# Fitting an antibody to a charged helical surface

How can an antibody grip a surface where lysine and arginine lie among acidic, aromatic and aliphatic side chains? Polar groups shed water on binding and need new partners in return. This site belongs to an ELP3-like N-terminal domain-containing protein from Nematoda.

Target: MGKKIADNQQTKEELMAITVAEIVSHLIIAHKEKRDVNLNKLRGSISSKYGLTSQPKLTDIIAAVPTDYKDVLLPKLKAKP

Starting antibody Fv: VH: QVQLVQSGAELKKPGSSVKVSCKASGYTFTLFDINWVKQAPGQGLEWIGRIYPGYGDTHYNQDFKDKATLTVDKSTNTAYMELSSLRSEDTAVYYCARDESGELLDWGQGTLVTVSS VL: DIQMTQSPSTLSASVGDRVTITCKASENIGDFLSWYQQKPGKAPKLLIYGADKLHTGVPSRFSGSGSGTDFTLTISSLQPDDFATYYCGQGYSDPLTFGQGTKVEVK

Folding the sequences together gives this model.
Amino acid sequence: MGKKIADNQQTKEELMAITVAEIVSHLIIAHKEKRDVNLNKLRGSISSKYGLTSQPKLTDIIAAVPTDYKDVLLPKLKAKP
Amino acid sequence: QVQLVQSGAELKKPGSSVKVSCKASGYTFTLFDINWVKQAPGQGLEWIGRIYPGYGDTHYNQDFKDKATLTVDKSTNTAYMELSSLRSEDTAVYYCARDESGELLDWGQGTLVTVSS
Amino acid sequence: DIQMTQSPSTLSASVGDRVTITCKASENIGDFLSWYQQKPGKAPKLLIYGADKLHTGVPSRFSGSGSGTDFTLTISSLQPDDFATYYCGQGYSDPLTFGQGTKVEVK
């Protein structure tokens, strides 16, 4: 019982990094599927999936965009609604 | 092309169980939840639950937590729903659907489960 | 649970008509509202997400509006392919819930 919690715990920093990577993966997939994504909904839903009470910053998401997708995704990410 | 292909129709007796499969292709299986939805004959849509294939996390509609069990096999990109203790009111078409943030983007073709004596 | 109430339940219309279907949520769901189209013997298909955004491949005669609790699906000029049943669904909180459906049928 007690060791289960310790064995499965991750730091907030690790969970945030996973959340950012997953958000970027969703952005890439939506681009390939020729559809839009509501970034705020995506940040919220994926953060909640990992139990985070704060959401990743836009600058962290931008920094995680792979080189191959920067030209496509960065204009969308830097545009304000 | 995103596809969700479900197993074929089932004719079951009361008290038995059934396992419906949903094979996904055309996207990264572990990044999107798979939802299951019930549609009884001539009726609307009722959410059963969802599973996140990445970690196997499940969330159930309380009405189905003693009826349905959701699993995945990541090696075959297949989601499963098992219905236990089948009764006549379980007769319905069951759909799987790919989820992003509560939006059901793509749906399987449906699996008719008929429960009769 | 969040209840979704559609109206009307059935709508008789002719090709070329403007069709309006409404959906009301029992609580504020922001814009976490989707519209699905279902034809007999077929799976539902996503039409509108985020209350007002067209899913890929959906004709521009479909539009959605609203936020909070009151939402509308509009078909500006009904086509033969549009006779179907339409469902709204909320993605704001578990359990996901759907309206009871609106059947659009030939007048």

All structures and binding outcomes here come from computation, not measurement. H: and L: mark the antibody's heavy and light chains, each numbered sequentially; unprefixed residues are the target's. Each mutant is made from, and compared with, the incumbent, the best design so far.

## H:Y52F

Problem. What does H:Y52F do in CDR-H2?

Solution. Predicted affinity decreases sharply, and the complex cannot be modelled reliably. H:Tyr52 hydrogen-bonds to Glu22 and rests against Lys49. Phenylalanine keeps the ring but lacks the hydroxyl, suggesting that the hydrogen bond matters.

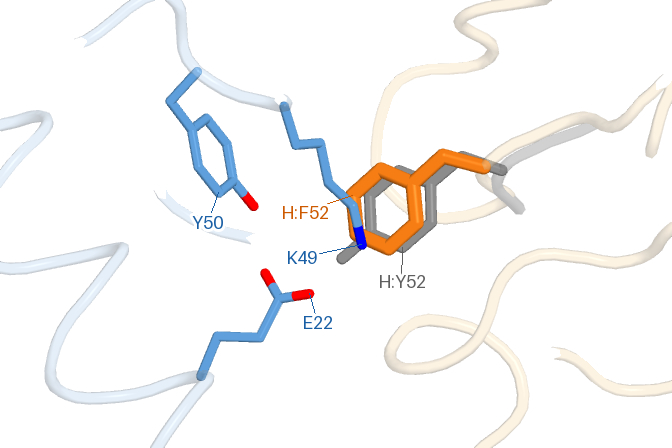
H:Y52F beside Glu22, Lys49 and Tyr50, with the old side chain gray, the new orange and target residues blue. Only one of the repeated predictions is pictured each time, with dashes for its possible hydrogen bonds; the text follows the consensus of the predictions, so the two can differ.

## H:L105N

Problem. How does H:L105N fare in CDR-H3?

Solution. It is predicted to bind far more weakly, with no dependable placement. H:Leu105 only grazes Arg35, too little to explain the loss.

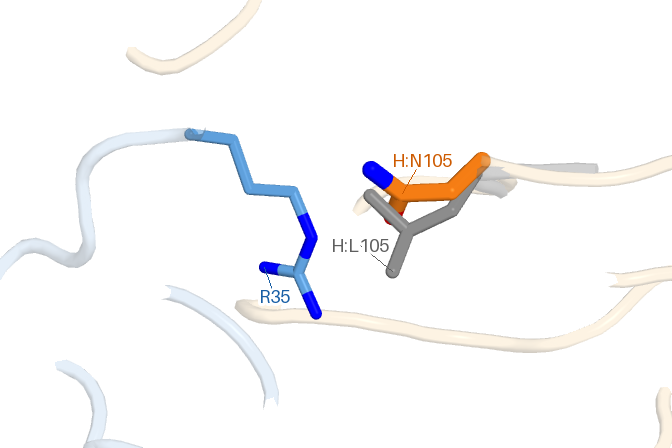
H:L105N near Arg35, overlaid on the incumbent's pose.

## H:Y52T/S101F

Problem. What follows from pairing H:Y52T with H:S101F?

Solution. The calculation strongly disfavors the pair and leaves its orientation uncertain. Threonine is probably too short to reach Glu22, while phenylalanine cannot replace the hydrogen bond from H:Ser101 to Ser45. Either could be responsible.

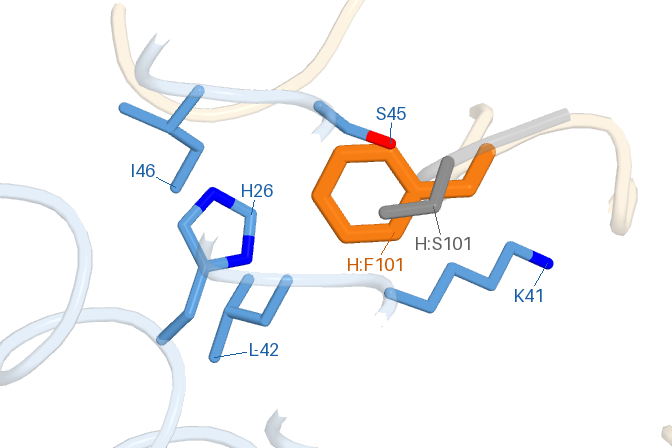
H:S101F among His26, Lys41, Leu42 and Ser45.

## H:F32W/L:T56S

Problem. What happens with H:F32W in CDR-H1 and L:T56S in CDR-L2?

Solution. Predicted affinity decreases steeply, and no trustworthy complex emerges. H:Phe32 lies against His26 and Ile29, where tryptophan may be too large. L:Thr56 hydrogen-bonds to the Lys34 backbone; serine keeps the hydroxyl but drops a methyl. Their effects cannot be separated.

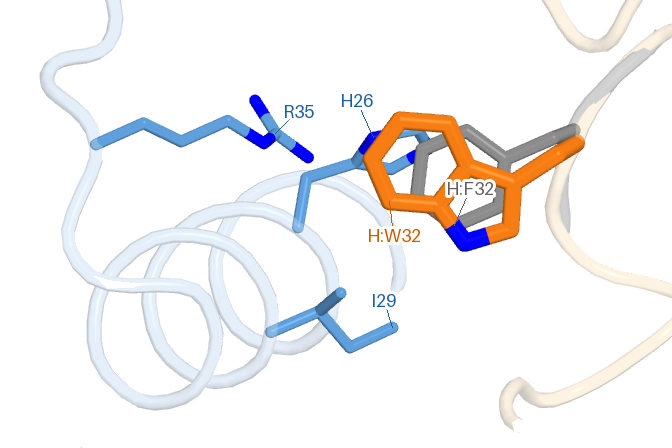
H:F32W near His26, Ile29 and Arg35, overlaid on the incumbent's pose.

## H:S101W

Problem. How does H:S101W do alone?

Solution. This mutant is predicted to bind much more weakly, its position unresolved. Like phenylalanine earlier, tryptophan replaces the small hydroxyl partner of Ser45 with a bulky ring, which plausibly crowds the helix.

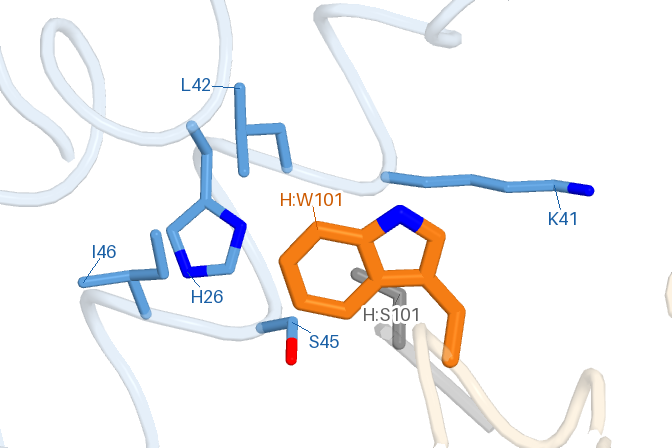
H:S101W among His26, Lys41, Leu42 and Ser45.

## H:L105P/L:G50I

Problem. What results from H:L105P together with L:G50I in CDR-L2?

Solution. The pair is heavily disfavored by the calculation and cannot be placed with confidence. H:Leu105 merely brushes Arg35 and L:Gly50 has no persistent contact. Proline's rigidity or isoleucine's bulk might distort a loop.

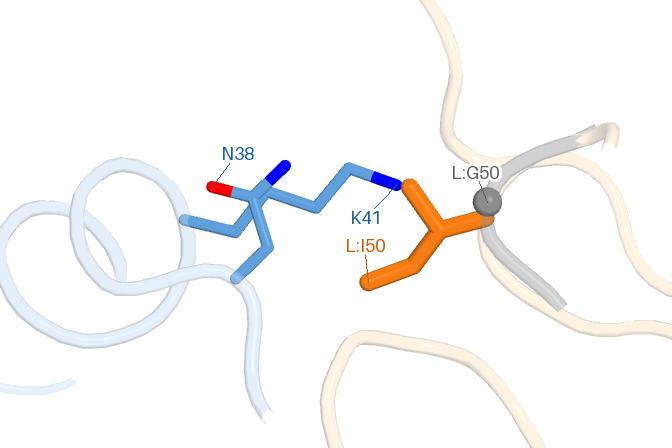
L:G50I near Asn38 and Lys41, overlaid on the incumbent's pose.

## H:E100K/L:F32Q

Problem. How do H:E100K in CDR-H3 and L:F32Q in CDR-L1 affect binding?

Solution. Predicted affinity decreases greatly, leaving no reliable pose. H:Glu100 forms a salt bridge with Arg35, hydrogen-bonds to His26 and nestles against His26 and Leu42. Lysine would probably repel Arg35, but the simultaneous loss of the L:Phe32 ring from Lys41 prevents assigning blame.

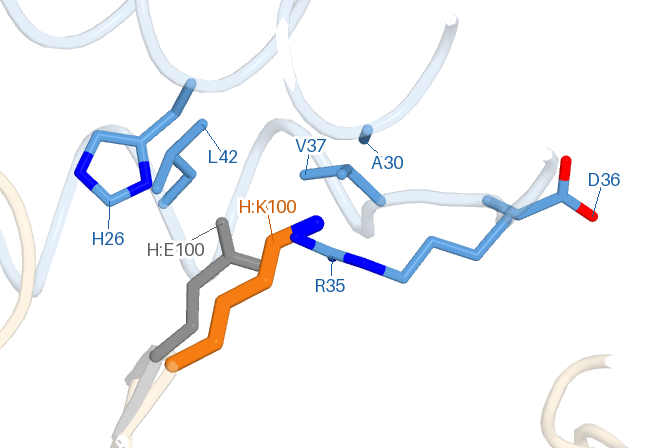
H:E100K near His26, Arg35 and Leu42, overlaid on the incumbent's pose.

## H:L31Y

Problem. What is the effect of H:L31Y in CDR-H1?

Solution. The mutant is predicted to bind far more weakly, with uncertain geometry. H:Leu31 leans on Glu22 while its backbone hydrogen-bonds to His26. Tyrosine may not fit where leucine does.

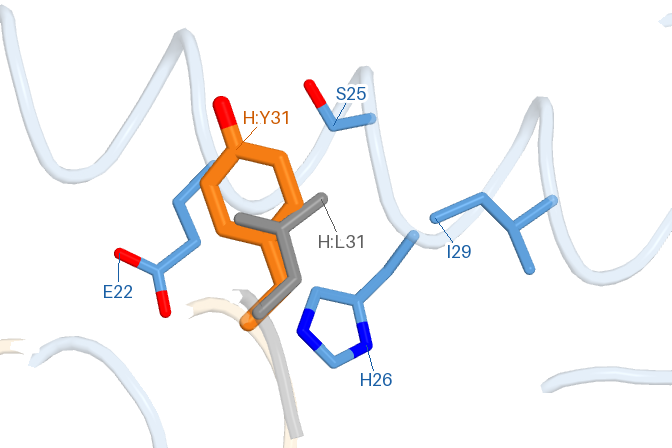
H:L31Y beside Glu22, Ser25, His26 and Ile29.

## H:L105R

Problem. What about H:L105R?

Solution. The calculation strongly disfavors it and finds no convincing arrangement. Repulsion from Arg35 is possible but cannot explain the neutral asparagine's result. More plausibly, leucine helps hold CDR-H3 in shape.

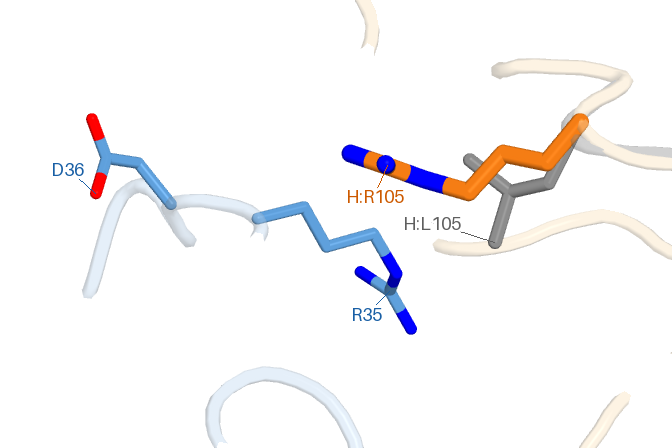
H:L105R near Arg35 and Asp36, overlaid on the incumbent's pose.

## H:Y55F

Problem. What does H:Y55F do in CDR-H2?

Solution. Predicted affinity increases, and this mutant becomes the incumbent. H:Tyr55 touches Tyr50 without a hydrogen bond to the target; phenylalanine also reaches Gly2 and Lys49. Removing an unpartnered hydroxyl probably lets the ring settle closer, whereas the hydroxyl of H:Tyr52 has a partner.

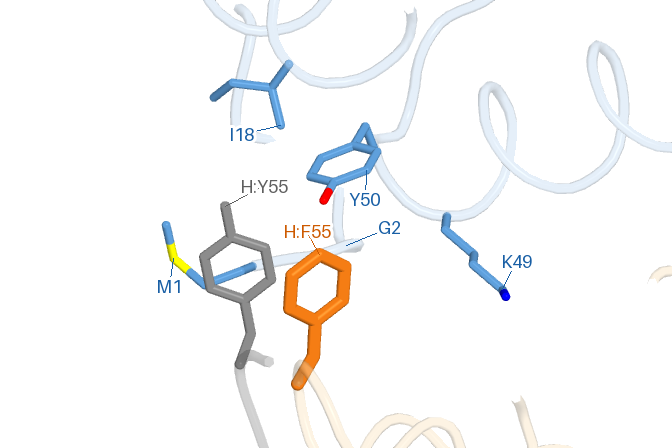
H:Y55F near Gly2, Lys49 and Tyr50.

## H:L31D

Problem. How does the new incumbent respond to H:L31D?

Solution. It is predicted to bind much more weakly, and the pose becomes unreliable. Aspartate removes leucine's nonpolar surface and brings negative charge near Glu22, a likely mismatch.

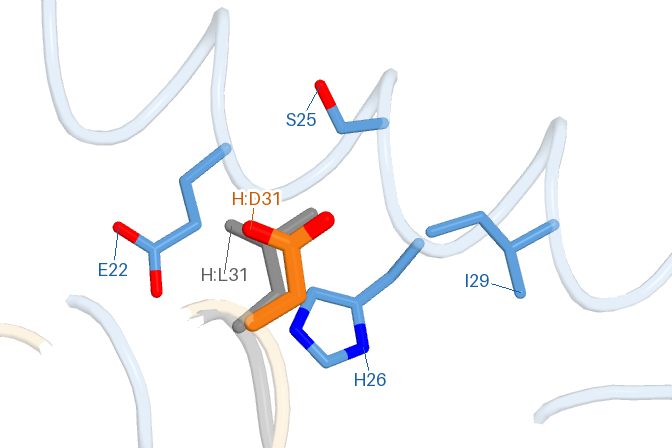
H:L31D near Glu22 and His26, overlaid on the incumbent's pose.

## H:G54R/L:F32D

Problem. What comes of combining H:G54R in CDR-H2 with L:F32D?

Solution. The pair is favored by the calculation, and both mutations carry forward. H:Gly54 has no lasting contact, but arginine forms a salt bridge with Glu22 and hydrogen-bonds to Tyr50. L:Phe32 lies against Asn38 and Lys41; aspartate gives up Asn38, stays against Lys41 and pairs with its charge. Both complement the target's charges, though neither earns separate credit.

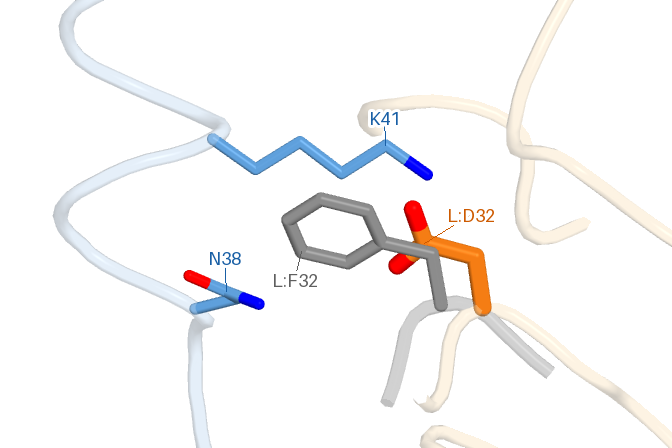
L:F32D beside Asn38 and Lys41.

## H:L31D on H:G54R/Y55F/L:F32D

Problem. How does H:L31D fare in this background?

Solution. Predicted affinity decreases, though less severely than before. The backbone hydrogen bond to His26 survives, but contact with Glu22 disappears. Together with the tyrosine result, this suggests a preference for a medium-sized nonpolar side chain.

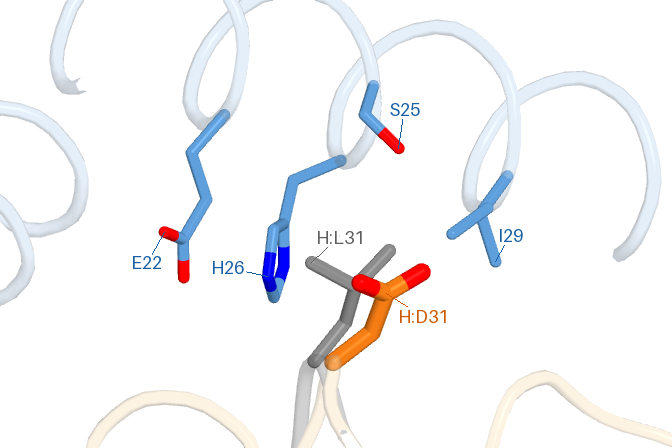
H:L31D beside Glu22, Ser25, His26 and Ile29.

## L:D31S

Problem. What does L:D31S change in CDR-L1?

Solution. Predicted affinity is essentially unchanged, and the incumbent stays. L:Asp31 only skims Asn38, and serine makes no consistent contact, so this peripheral charge seems to contribute little.

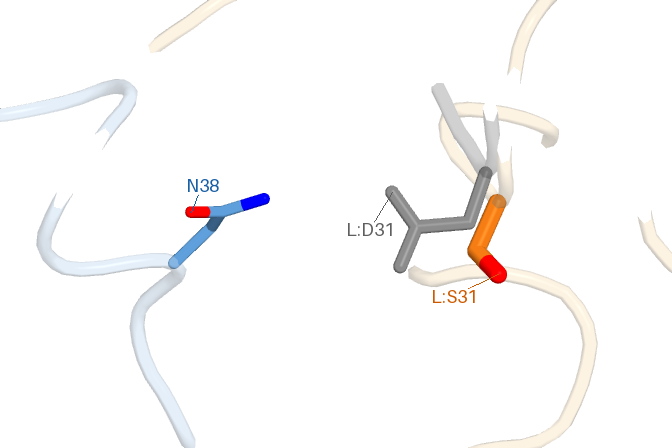
L:D31S near Asn38.

## H:F32Y/F55Y

Problem. What happens when H:F32Y and H:F55Y each add a hydroxyl?

Solution. The mutant is predicted to bind more weakly. H:Tyr32 stays against His26 and Ile29 and gains a hydrogen bond to Arg35. However, H:Tyr55 keeps Tyr50 but loses Lys49, and H:Glu100 no longer presses against His26. Undoing H:Y55F could explain the decline, leaving the effect of H:F32Y uncertain.

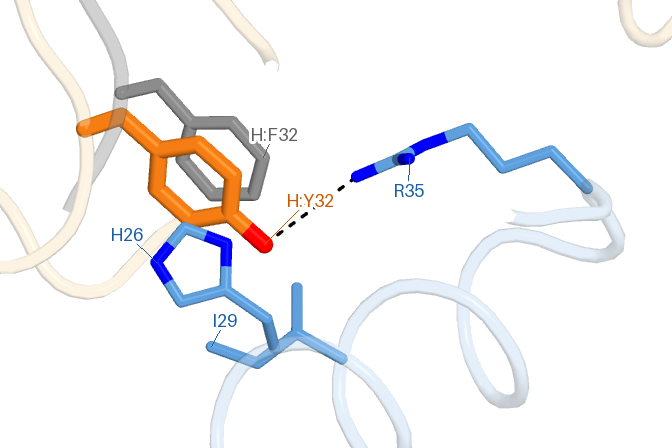
H:F32Y beside His26, Ile29 and Arg35.

## L:G91D

Problem. How does L:G91D fare in CDR-L3?

Solution. It is predicted to bind more tightly and becomes the incumbent. Glycine's backbone hydrogen bond to Lys41 gives way to an aspartate salt bridge, probably a stronger hold on that positive charge. Elsewhere, H:Leu31 gains packing with His26, H:Glu100 with Leu42, and H:Ser101 hydrogen-bonds to Ser45. In exchange, H:Leu105 eases off Arg35 and L:Tyr49 releases Asp36.

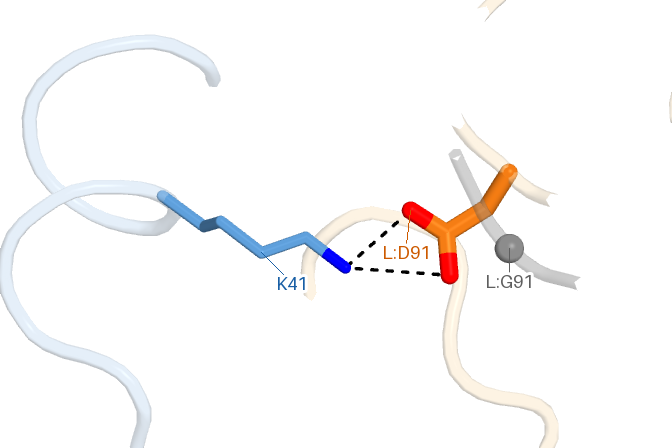
L:G91D beside Lys41.

## H:Y27R/L:T56S

Problem. What follows from H:Y27R in CDR-H1 alongside L:T56S?

Solution. Predicted affinity decreases sharply. Arginine loses tyrosine's faint contact with Glu33. Serine loses threonine's packing and hydrogen bond with Lys34, only grazing it and Glu33. H:Thr28 gains Ile29, but H:Leu31 loses packing with His26 and H:Ser101 its bond to Ser45. Both mutants carrying L:T56S fare badly, casting suspicion on it without isolating it.

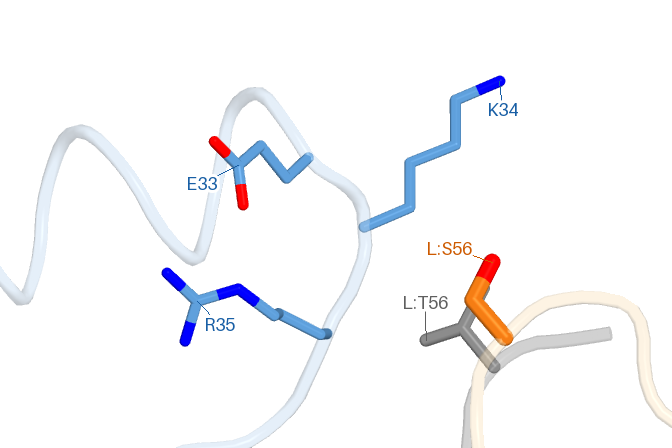
L:T56S near Glu33, Lys34 and Arg35.

## H:E100D

Problem. What does shortening a side chain with H:E100D do?

Solution. The calculation disfavors it. Aspartate retains the Arg35 salt bridge and His26 hydrogen bond but loses packing with His26 and Leu42. H:Leu31 also loosens from His26 and H:Ser101 from Ser45, while H:Leu105 regains Arg35 and L:Tyr49 bonds to the Asp36 backbone. Glutamate's length apparently matters as well as its charge.

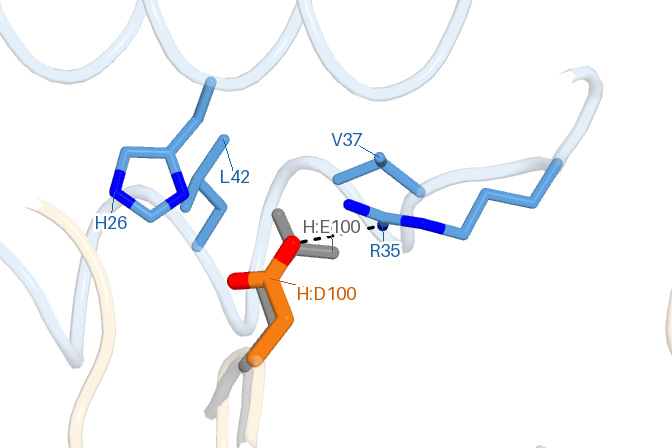
H:E100D among His26, Arg35, Val37 and Leu42.

## What the target wants

The best design carries H:G54R/Y55F/L:F32D/G91D. It is predicted to bind far more tightly than the start, with a confidently modelled interface.

Final sequence: VH: QVQLVQSGAELKKPGSSVKVSCKASGYTFTLFDINWVKQAPGQGLEWIGRIYPRFGDTHYNQDFKDKATLTVDKSTNTAYMELSSLRSEDTAVYYCARDESGELLDWGQGTLVTVSS VL: DIQMTQSPSTLSASVGDRVTITCKASENIGDDLSWYQQKPGKAPKLLIYGADKLHTGVPSRFSGSGSGTDFTLTISSLQPDDFATYYCGQDYSDPLTFGQGTKVEVK

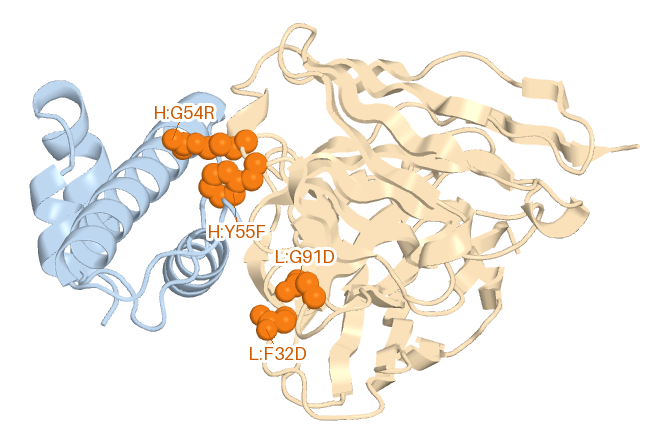
The final complex, with the target pale blue, the binder pale orange and side chains changed from the start as orange spheres.

The predictions favor charges matched locally. L:Asp32, L:Asp91 and H:Glu103 surround Lys41, H:Asp33 pairs with Lys49, and H:Glu100 reaches Arg35 while lying against His26 and Leu42. The acidic Glu22 and Glu33 take H:Arg54 and H:Arg98, respectively.

They also favor close nonpolar fits: H:Leu31 against Glu22 and His26, H:Phe32 against His26 and Ile29, and H:Phe55 against Lys49 and Tyr50. Hydroxyls belong where they have partners: H:Tyr52 with Glu22, H:Ser101 with Ser45 and, less certainly, L:Thr56 with the Lys34 backbone.

The calculations argue against large rings at H:31 or H:101, aspartate at H:31 or H:100, removing the H:Tyr52 hydroxyl, and replacing H:Leu105, despite its slight contact with the target.